The target was a STAS domain-containing protein from Mycolicibacterium wolinskyi.

Target sequence: MSHLIAPTKSKQPIPTKSTIFGFAASQPWPGVTLCSISGALDACTADEFRSSLLEALDAGPRTVVVDLSRIEFLGVAGLQALLQAQTWTENRAASSRFRLVAGVRCVDRLLEISGHRSSFDTYQNLDAALHDAATATATGDGNVGSTLGA

Starting binder sequence: SVEELIRLIKKILENGTAQQLIYYRGFMEHYKNGFIEEAIEYLQKFFQQVPEEYQEEFVKLYDEFVESN

Here is the predicted structure of the unmutated complex.
């Protein structure tokens, strides 16, 4: 039996205004662009994601990290937009890398259900993705990144 | 019924927040695709955002939905 948990009046979103879709780009290191995504990435927001990503790619990063750790919902159209983003990133330069920070339930479930768990160079947390980006060796394989090399 | 539950959710959304809308869209996509456990999870998240005046009706319709699935 699935039970509802009573709402709490003190549980609030992050102090920043809640939005249906949030995209923030930053450069934690030279040649690395971090794209932080929040809200919902689905049919209603996929076009905004694509436009924002293309703008972030104008800086010519060697590595793009897309961080989904704050996303609330990932739909099928959102997944297709992520696959396209990977292709665009890798097509801009031969050594460019696309890294996906997952590790949240809604993302992990869609990747499993869709059969795309191995389609991305996936990291369980942002620190791991950024650590490998700091060492900055492009391999082109994605799935055998330096986090596997232990 | 699920139709009554959806009608209540849409009524709440008339003056709703982005957070409520996100959870409703998560529910609808999973429900339409037959992923009932995931759909229930999004209803549970939506309930955290239900105004007090609708909570009793929401719980009743939610329980009916869960019992039917």
């Amino acid at each position: 039996m699935s039970h509802l948990i009573a709402p709490t009046k003190s549980k609030q979103p992050i102090p920043t205004k809640s939005t249906i879709f949030g995209f923030a780009a930053s450069q934690p290191w030279p040649g690395v662009t971090l794209c932080s995504i929040s809200g919902a990435l689905d049919a209603c927001t996929a076009d905004e994601f694509r436009s924002s990503l293309l703008e972030a790619l104008d800086a010519g990063p060697r590595t793009v990290v897309v961080d989904l750790s704050r996303i609330e919902f990932l739909g099928v159209a959102g997944l297709q937009a992520l696959l396209q983003a990977q292709t665009w990133t890798e097509n801009r330069a031969a050594s460019s890398r696309f890294r996906l920070v997952a590790g949240v339930r809604c993302v992990d479930r869609l990747l499993e259900i869709s059969g795309h768990r191995s389609s991305f160079d996936t990291y369980q947390n942002l620190d791991a993705a950024l650590h490998d980006a700091a060492t900055a060796t492009a391999t082109g394989d994605g799935n055998v990144g330096s986090t596997l090399g232990a | 019924s699920v139709e009554e539950l959806i009608r209540l959710i849409k009524k709440i959304l008339e003056n709703g927040t982005a957070q409520q809308l996100i959870y409703y869209r998560g529910f609808m996509e999973h429900y339409k695709n037959g992923f009932i456990e995931e759909a229930i999870e999004y209803l549970q998240k939506f309930f955290q955002q239900v105004p007090e005046e609708y909570q009793e009706e929401f719980v009743k319709l939610y329980d009916e939905f869960v019992e039917s699935n």

All structures and outcomes described here were predicted by computation, and none was measured in an experiment.

## Variant 1: Q19D

The first change, Q19D, lay in the binder's second helix, where Q19 only grazed the target's E72. Predicted binding was much weaker, and the starting design remained the current lead. The variant had no reliable bound arrangement, but a negative charge beside E72 may have been repelled.

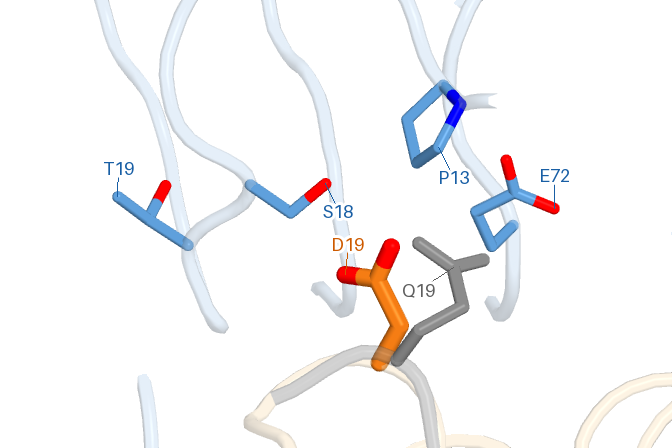
Q19D overlaid on the earlier design's pose near target S18, T19 and E72, with the old side chain gray, the new one orange and target residues blue. These views use one predicted model apiece and draw its polar contacts as dashes; the text counts only contacts that most of the models share.

## Variant 2: H30F

H30F replaced a second-helix histidine that rested against the target's F73. The variant came out ahead in the prediction and became the current lead. F30 kept that contact and also reached the target's I113, suggesting that a nonpolar ring suited this hydrophobic patch.

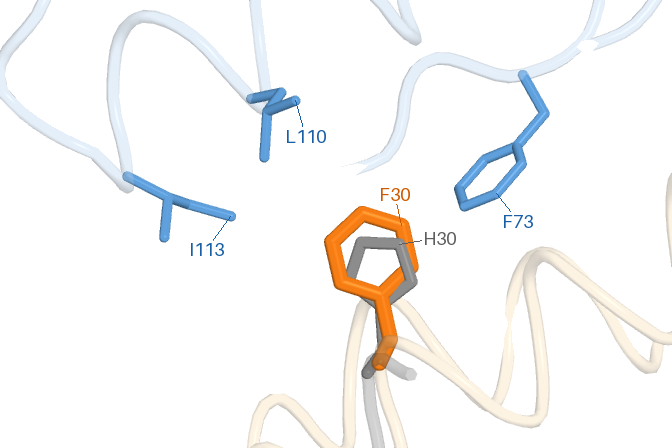
H30F beside target F73, L110 and I113.

## Variant 3: E38M + E52I + Y62L

E38M + E52I + Y62L spanned the binder's third and fourth helices. E38 formed a salt bridge with target R109 and touched I113, while E52 had no lasting contact. Y62 lay against target S2 and L4 and hydrogen-bonded to the S2 backbone.

The combination was expected to reduce affinity sharply and was dropped. M38 still touched R109, but neither I52 nor L62 engaged the target. The binder shifted, its Q44 losing target L4 and its F47 losing L4 and I5. Removing polar anchors at two separate sites probably loosened the fit, though no single change could be blamed.

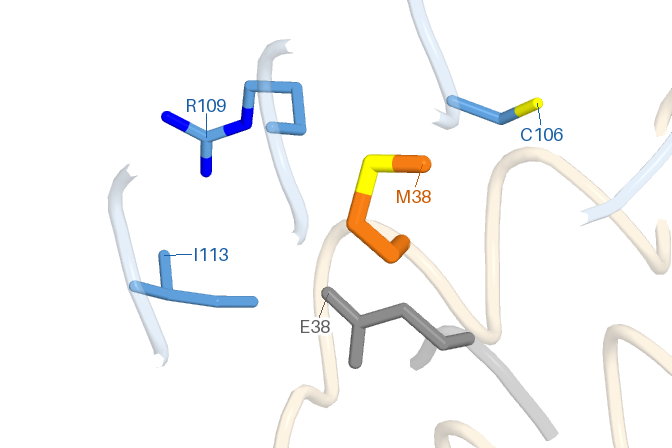
E38M near target C106, R109 and I113.

## Variant 4: G26A + Q48Y

In G26A + Q48Y, the second-helix glycine had brushed target F73, and the third-helix glutamine had hydrogen-bonded to the backbone of target I5. The pair came out far behind the current lead in the prediction, with no dependable placement on the target. Crowding at position 26 or loss of the glutamine's hydrogen bond could each have been responsible.

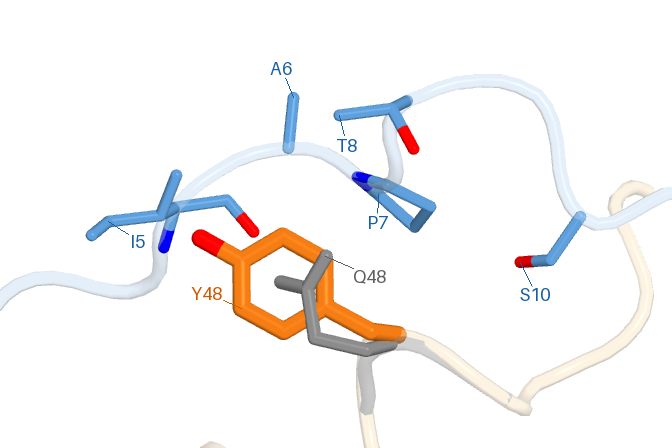
Q48Y superimposed on the earlier pose, near target I5, A6, P7 and T8.

## Variant 5: A18E

A18E altered a small second-helix residue that sat against the target's I20. Predicted binding became much weaker, and alanine was retained. No convincing complex emerged, perhaps because a long, charged side chain fitted poorly where a methyl group had met a hydrophobic surface.

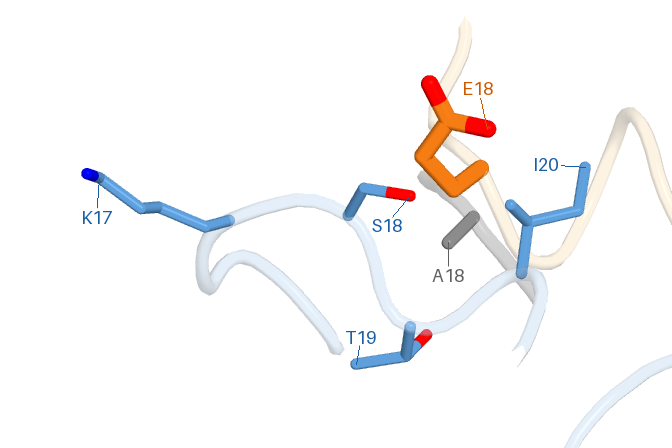
A18E beside target S18, T19 and I20.

## Variant 6: E41K + F47W + V59I

E41K + F47W + V59I changed three contacting residues. In the binder's third helix, E41 paired with target R105, and F47 covered target L4, I5 and P7. V59, in the fourth helix, also touched L4.

This variant fell far behind in the prediction and was set aside. Its binding geometry was uncertain. Lysine facing arginine would turn attraction into repulsion, but the two larger side chains might also have crowded the target's N-terminal segment.

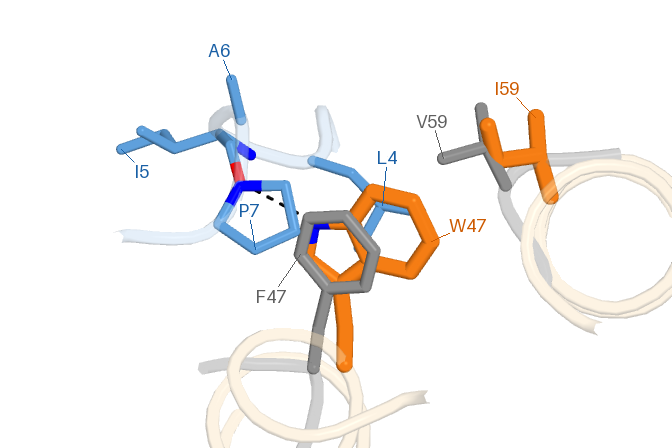
F47W and V59I alongside target L4, I5, A6 and P7.

## Variant 7: Y23W + Y42A

Y23W + Y42A replaced two binder tyrosines at the same target loop. Y23 hydrogen-bonded to target E72, while Y42 bonded to that residue's backbone and leaned on F73. The changes were expected to reduce affinity greatly and were not kept. The model could not place the binder with confidence. Tryptophan may have been too bulky, or alanine may have left a cavity.

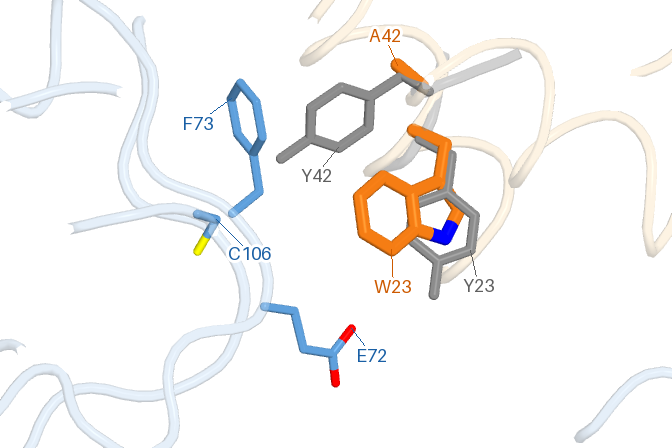
Y42A and Y23W around target E72, F73 and C106.

## Variant 8: G26I + F47W

G26I + F47W enlarged the binder's glycine at the edge of target F73 and its ring over target L4, I5 and P7. Predicted binding was far weaker than for the current lead, and no reliable complex was obtained. Both positions had now been enlarged in two heavily disfavored variants. That suggested limited room, although neither had been changed alone.

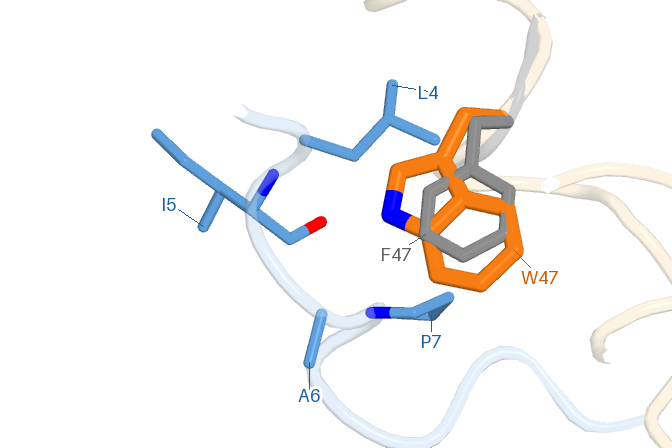
F47W laid onto the earlier pose beside target L4, I5, A6 and P7.

## Variant 9: F47Y

F47Y added a hydroxyl to the binder ring that covered target L4, I5 and P7. Predicted binding was essentially unchanged, so the current lead stayed. Y47 kept all three contacts, which suggested that the ring did the work and the hydroxyl was merely tolerated.

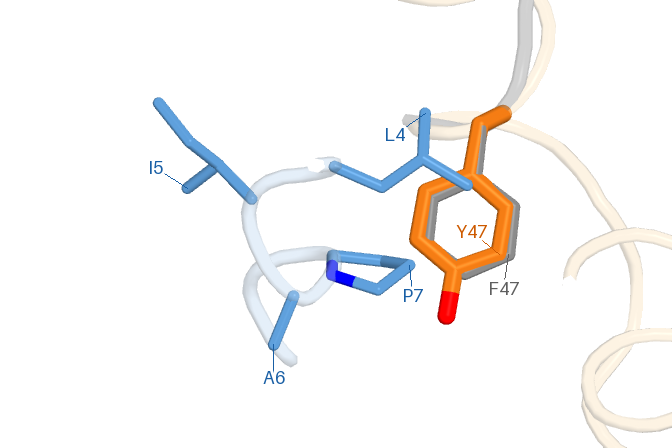
F47Y against target L4, I5, A6 and P7.

## Variant 10: E38D + Y42L + F47Y

E38D + Y42L + F47Y lay entirely in the binder's third helix. E38 had met target R109 and I113, Y42 the E72 backbone and F73, and F47 the cluster of L4, I5 and P7.

The set was expected to enhance affinity, and all three changes entered the current lead. D38 preserved the salt bridge but no longer touched I113. L42 stayed against F73 without the hydrogen bond, and Y47 kept the ring's contacts. Since F47Y alone had been neutral, the gain probably involved one or both of the other changes, but the contacts did not explain it.

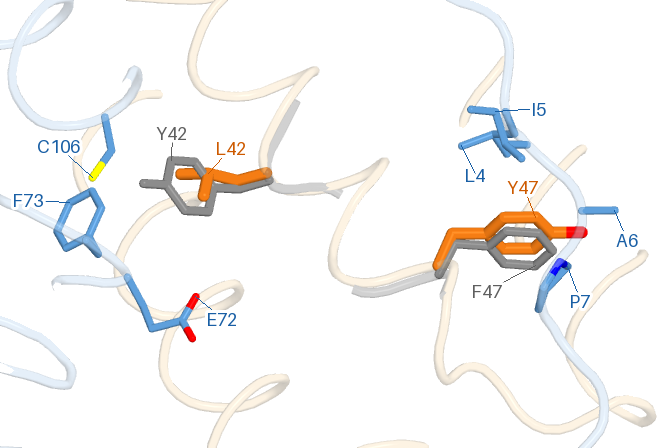
F47Y and Y42L with target L4, I5, P7, E72 and F73.

## Variant 11: Y47R

Y47R put a flexible, charged side chain in place of the binder ring lying on target L4, I5 and P7. It came out far behind in the prediction, and tyrosine was kept. R47 made no lasting contact and the binder shifted. Its Q44 and F58 lost target L4, and its Q48 lost the hydrogen bond to I5. The ring apparently held this target segment in place for the neighboring residues as well.

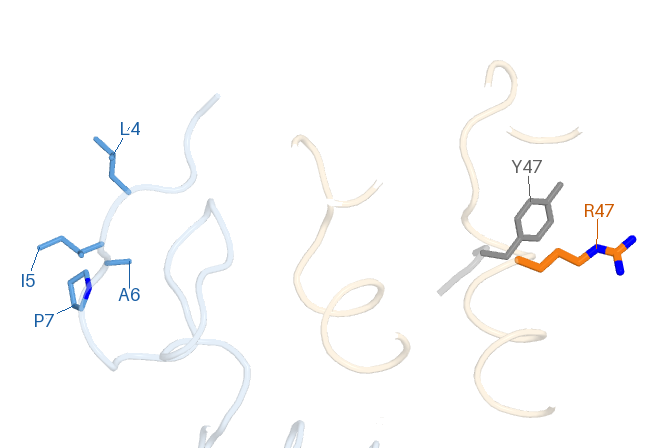
Y47R near target L4, I5, A6 and P7.

## Variant 12: I40S

I40S changed a third-helix residue that made only glancing contact with target S2. Predicted binding was weaker, leaving the current lead in place. S40 had no persistent target contact, although the binder's D63 gained a hydrogen bond to S2. The contacts offered little explanation, but isoleucine may have supported the binder's own helical packing.

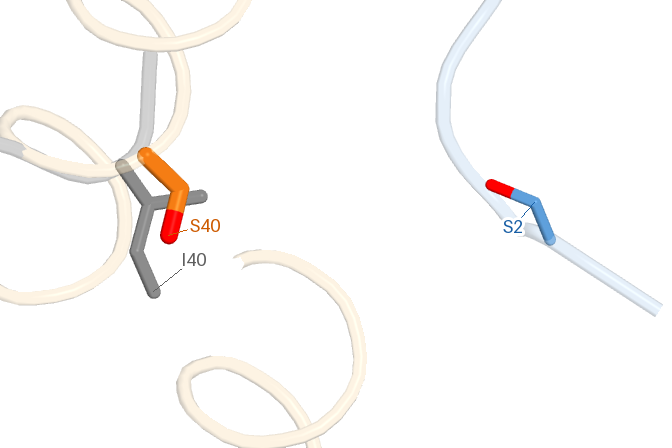
I40S near target S2.

## Variant 13: Y23F + F30H

Y23F + F30H removed the hydroxyl that hydrogen-bonded to target E72 and restored histidine where F30 now touched target F73 and L110. The variant came out far ahead in the prediction and became the current lead.

F23 rested against E72 without a hydrogen bond, H30 touched only F73, and the binder's L42 lost its contact with F73. These contacts did not account for the gain. Because H30F had helped earlier, Y23F was a tempting explanation, but the surrounding residues had since changed and neither change was tested separately here.

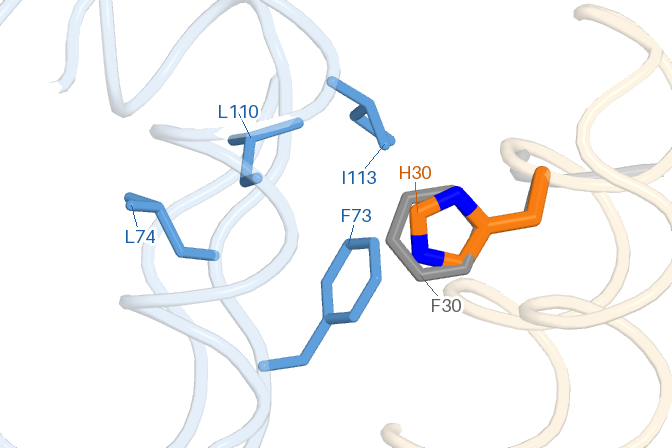
F30H beside target F73, L74, L110 and I113.

## Variant 14: R25L + E41D + F58W

R25L + E41D + F58W involved three binder helices. R25 formed a salt bridge with target D42 and lay against C44, E41 paired with target R105, and F58 touched target L4. Together the changes were expected to reduce affinity steeply, and they were discarded. No trustworthy bound arrangement remained. A lost charge pair, a shorter acid and a bulkier ring were all possible causes.

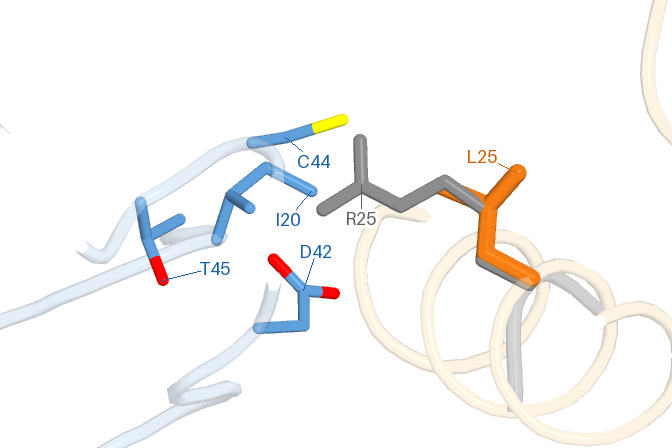
R25L overlaid on the earlier pose near target I20, D42, C44 and T45.

## Variant 15: V66Q

V66Q lay near the end of the binder's fourth helix, where valine skimmed target S2. The variant came out about level in the prediction and was not adopted. Q66 lightly touched target M1, S2 and H3, while the binder's E52 lost a salt bridge to target K9. Such peripheral contacts seemed to matter little.

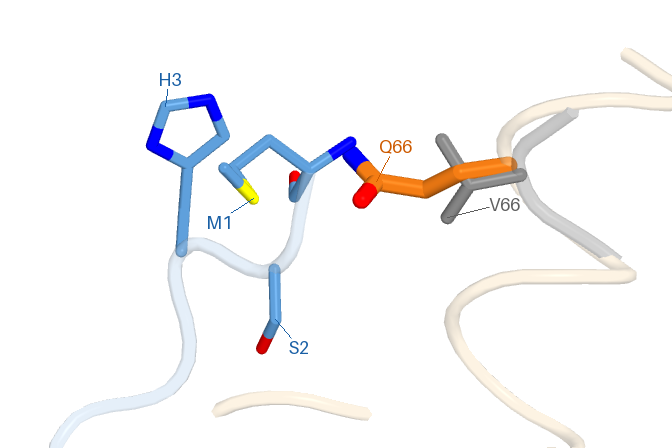
V66Q beside target M1, S2 and H3.

## Variant 16: R25L

R25L alone replaced the binder arginine that paired with target D42 and rested on C44. Predicted binding was far weaker, so arginine stayed. The variant had no well-defined position on the target, probably because leucine could not replace the charge pairing with D42. This change by itself could have accounted for the result of variant 14.

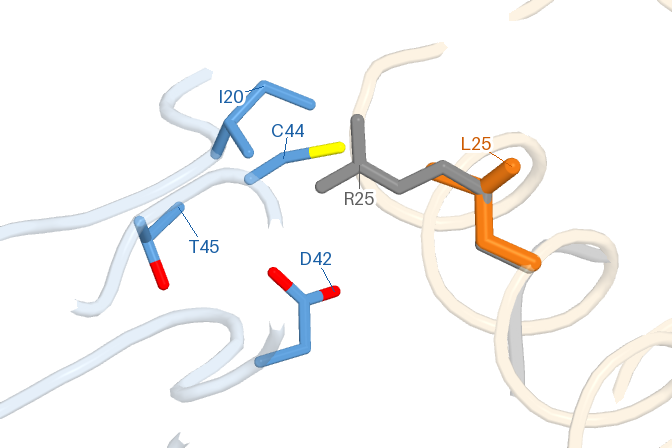
R25L superimposed on the earlier pose beside target I20, D42, C44 and T45.

## What the predictions favored

The best design was variant 13, which carried Y23F + E38D + Y42L + F47Y relative to the start. It had a confidently modelled interface and much stronger predicted binding.

Final binder sequence: SVEELIRLIKKILENGTAQQLIFYRGFMEHYKNGFIEDAIELLQKFYQQVPEEYQEEFVKLYDEFVESN

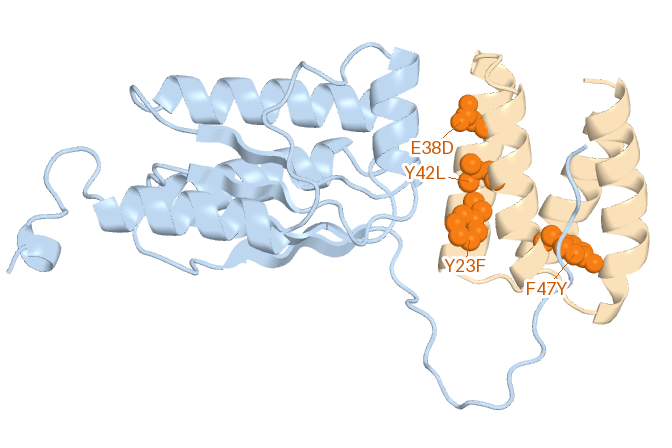
The final complex, with the target pale blue, the binder pale orange and side chains that differ from the start as orange spheres.

On the binder's second helix, the predictions favored a small residue at 18 against target I20, arginine at 25 opposite D42, and neutral glutamine at 19, which hydrogen-bonded to E72 in the final model. Phenylalanine at 23 and histidine at 30 were favored as a pair. Binder L21 and I22 on target I20, and E29 along F73, G75 and V76, also contributed contacts but were never varied.

On the third and fourth helices, the favored designs kept acids at 38 and 41 facing target R109 and R105. Phenylalanine or tyrosine at 47 covered target L4, I5 and P7, supported by binder F58 and V59 and by hydrogen bonds from Q48 and Y62 to the target's backbone.

The predictions argued against acids at binder positions 18 and 19, leucine at 25, arginine at 47 and, less strongly, serine at 40. Larger residues at 26, tryptophan at 23, 47 or 58, and loss of the acids at 38 or 41 also looked unfavorable, though they were tested only in combination.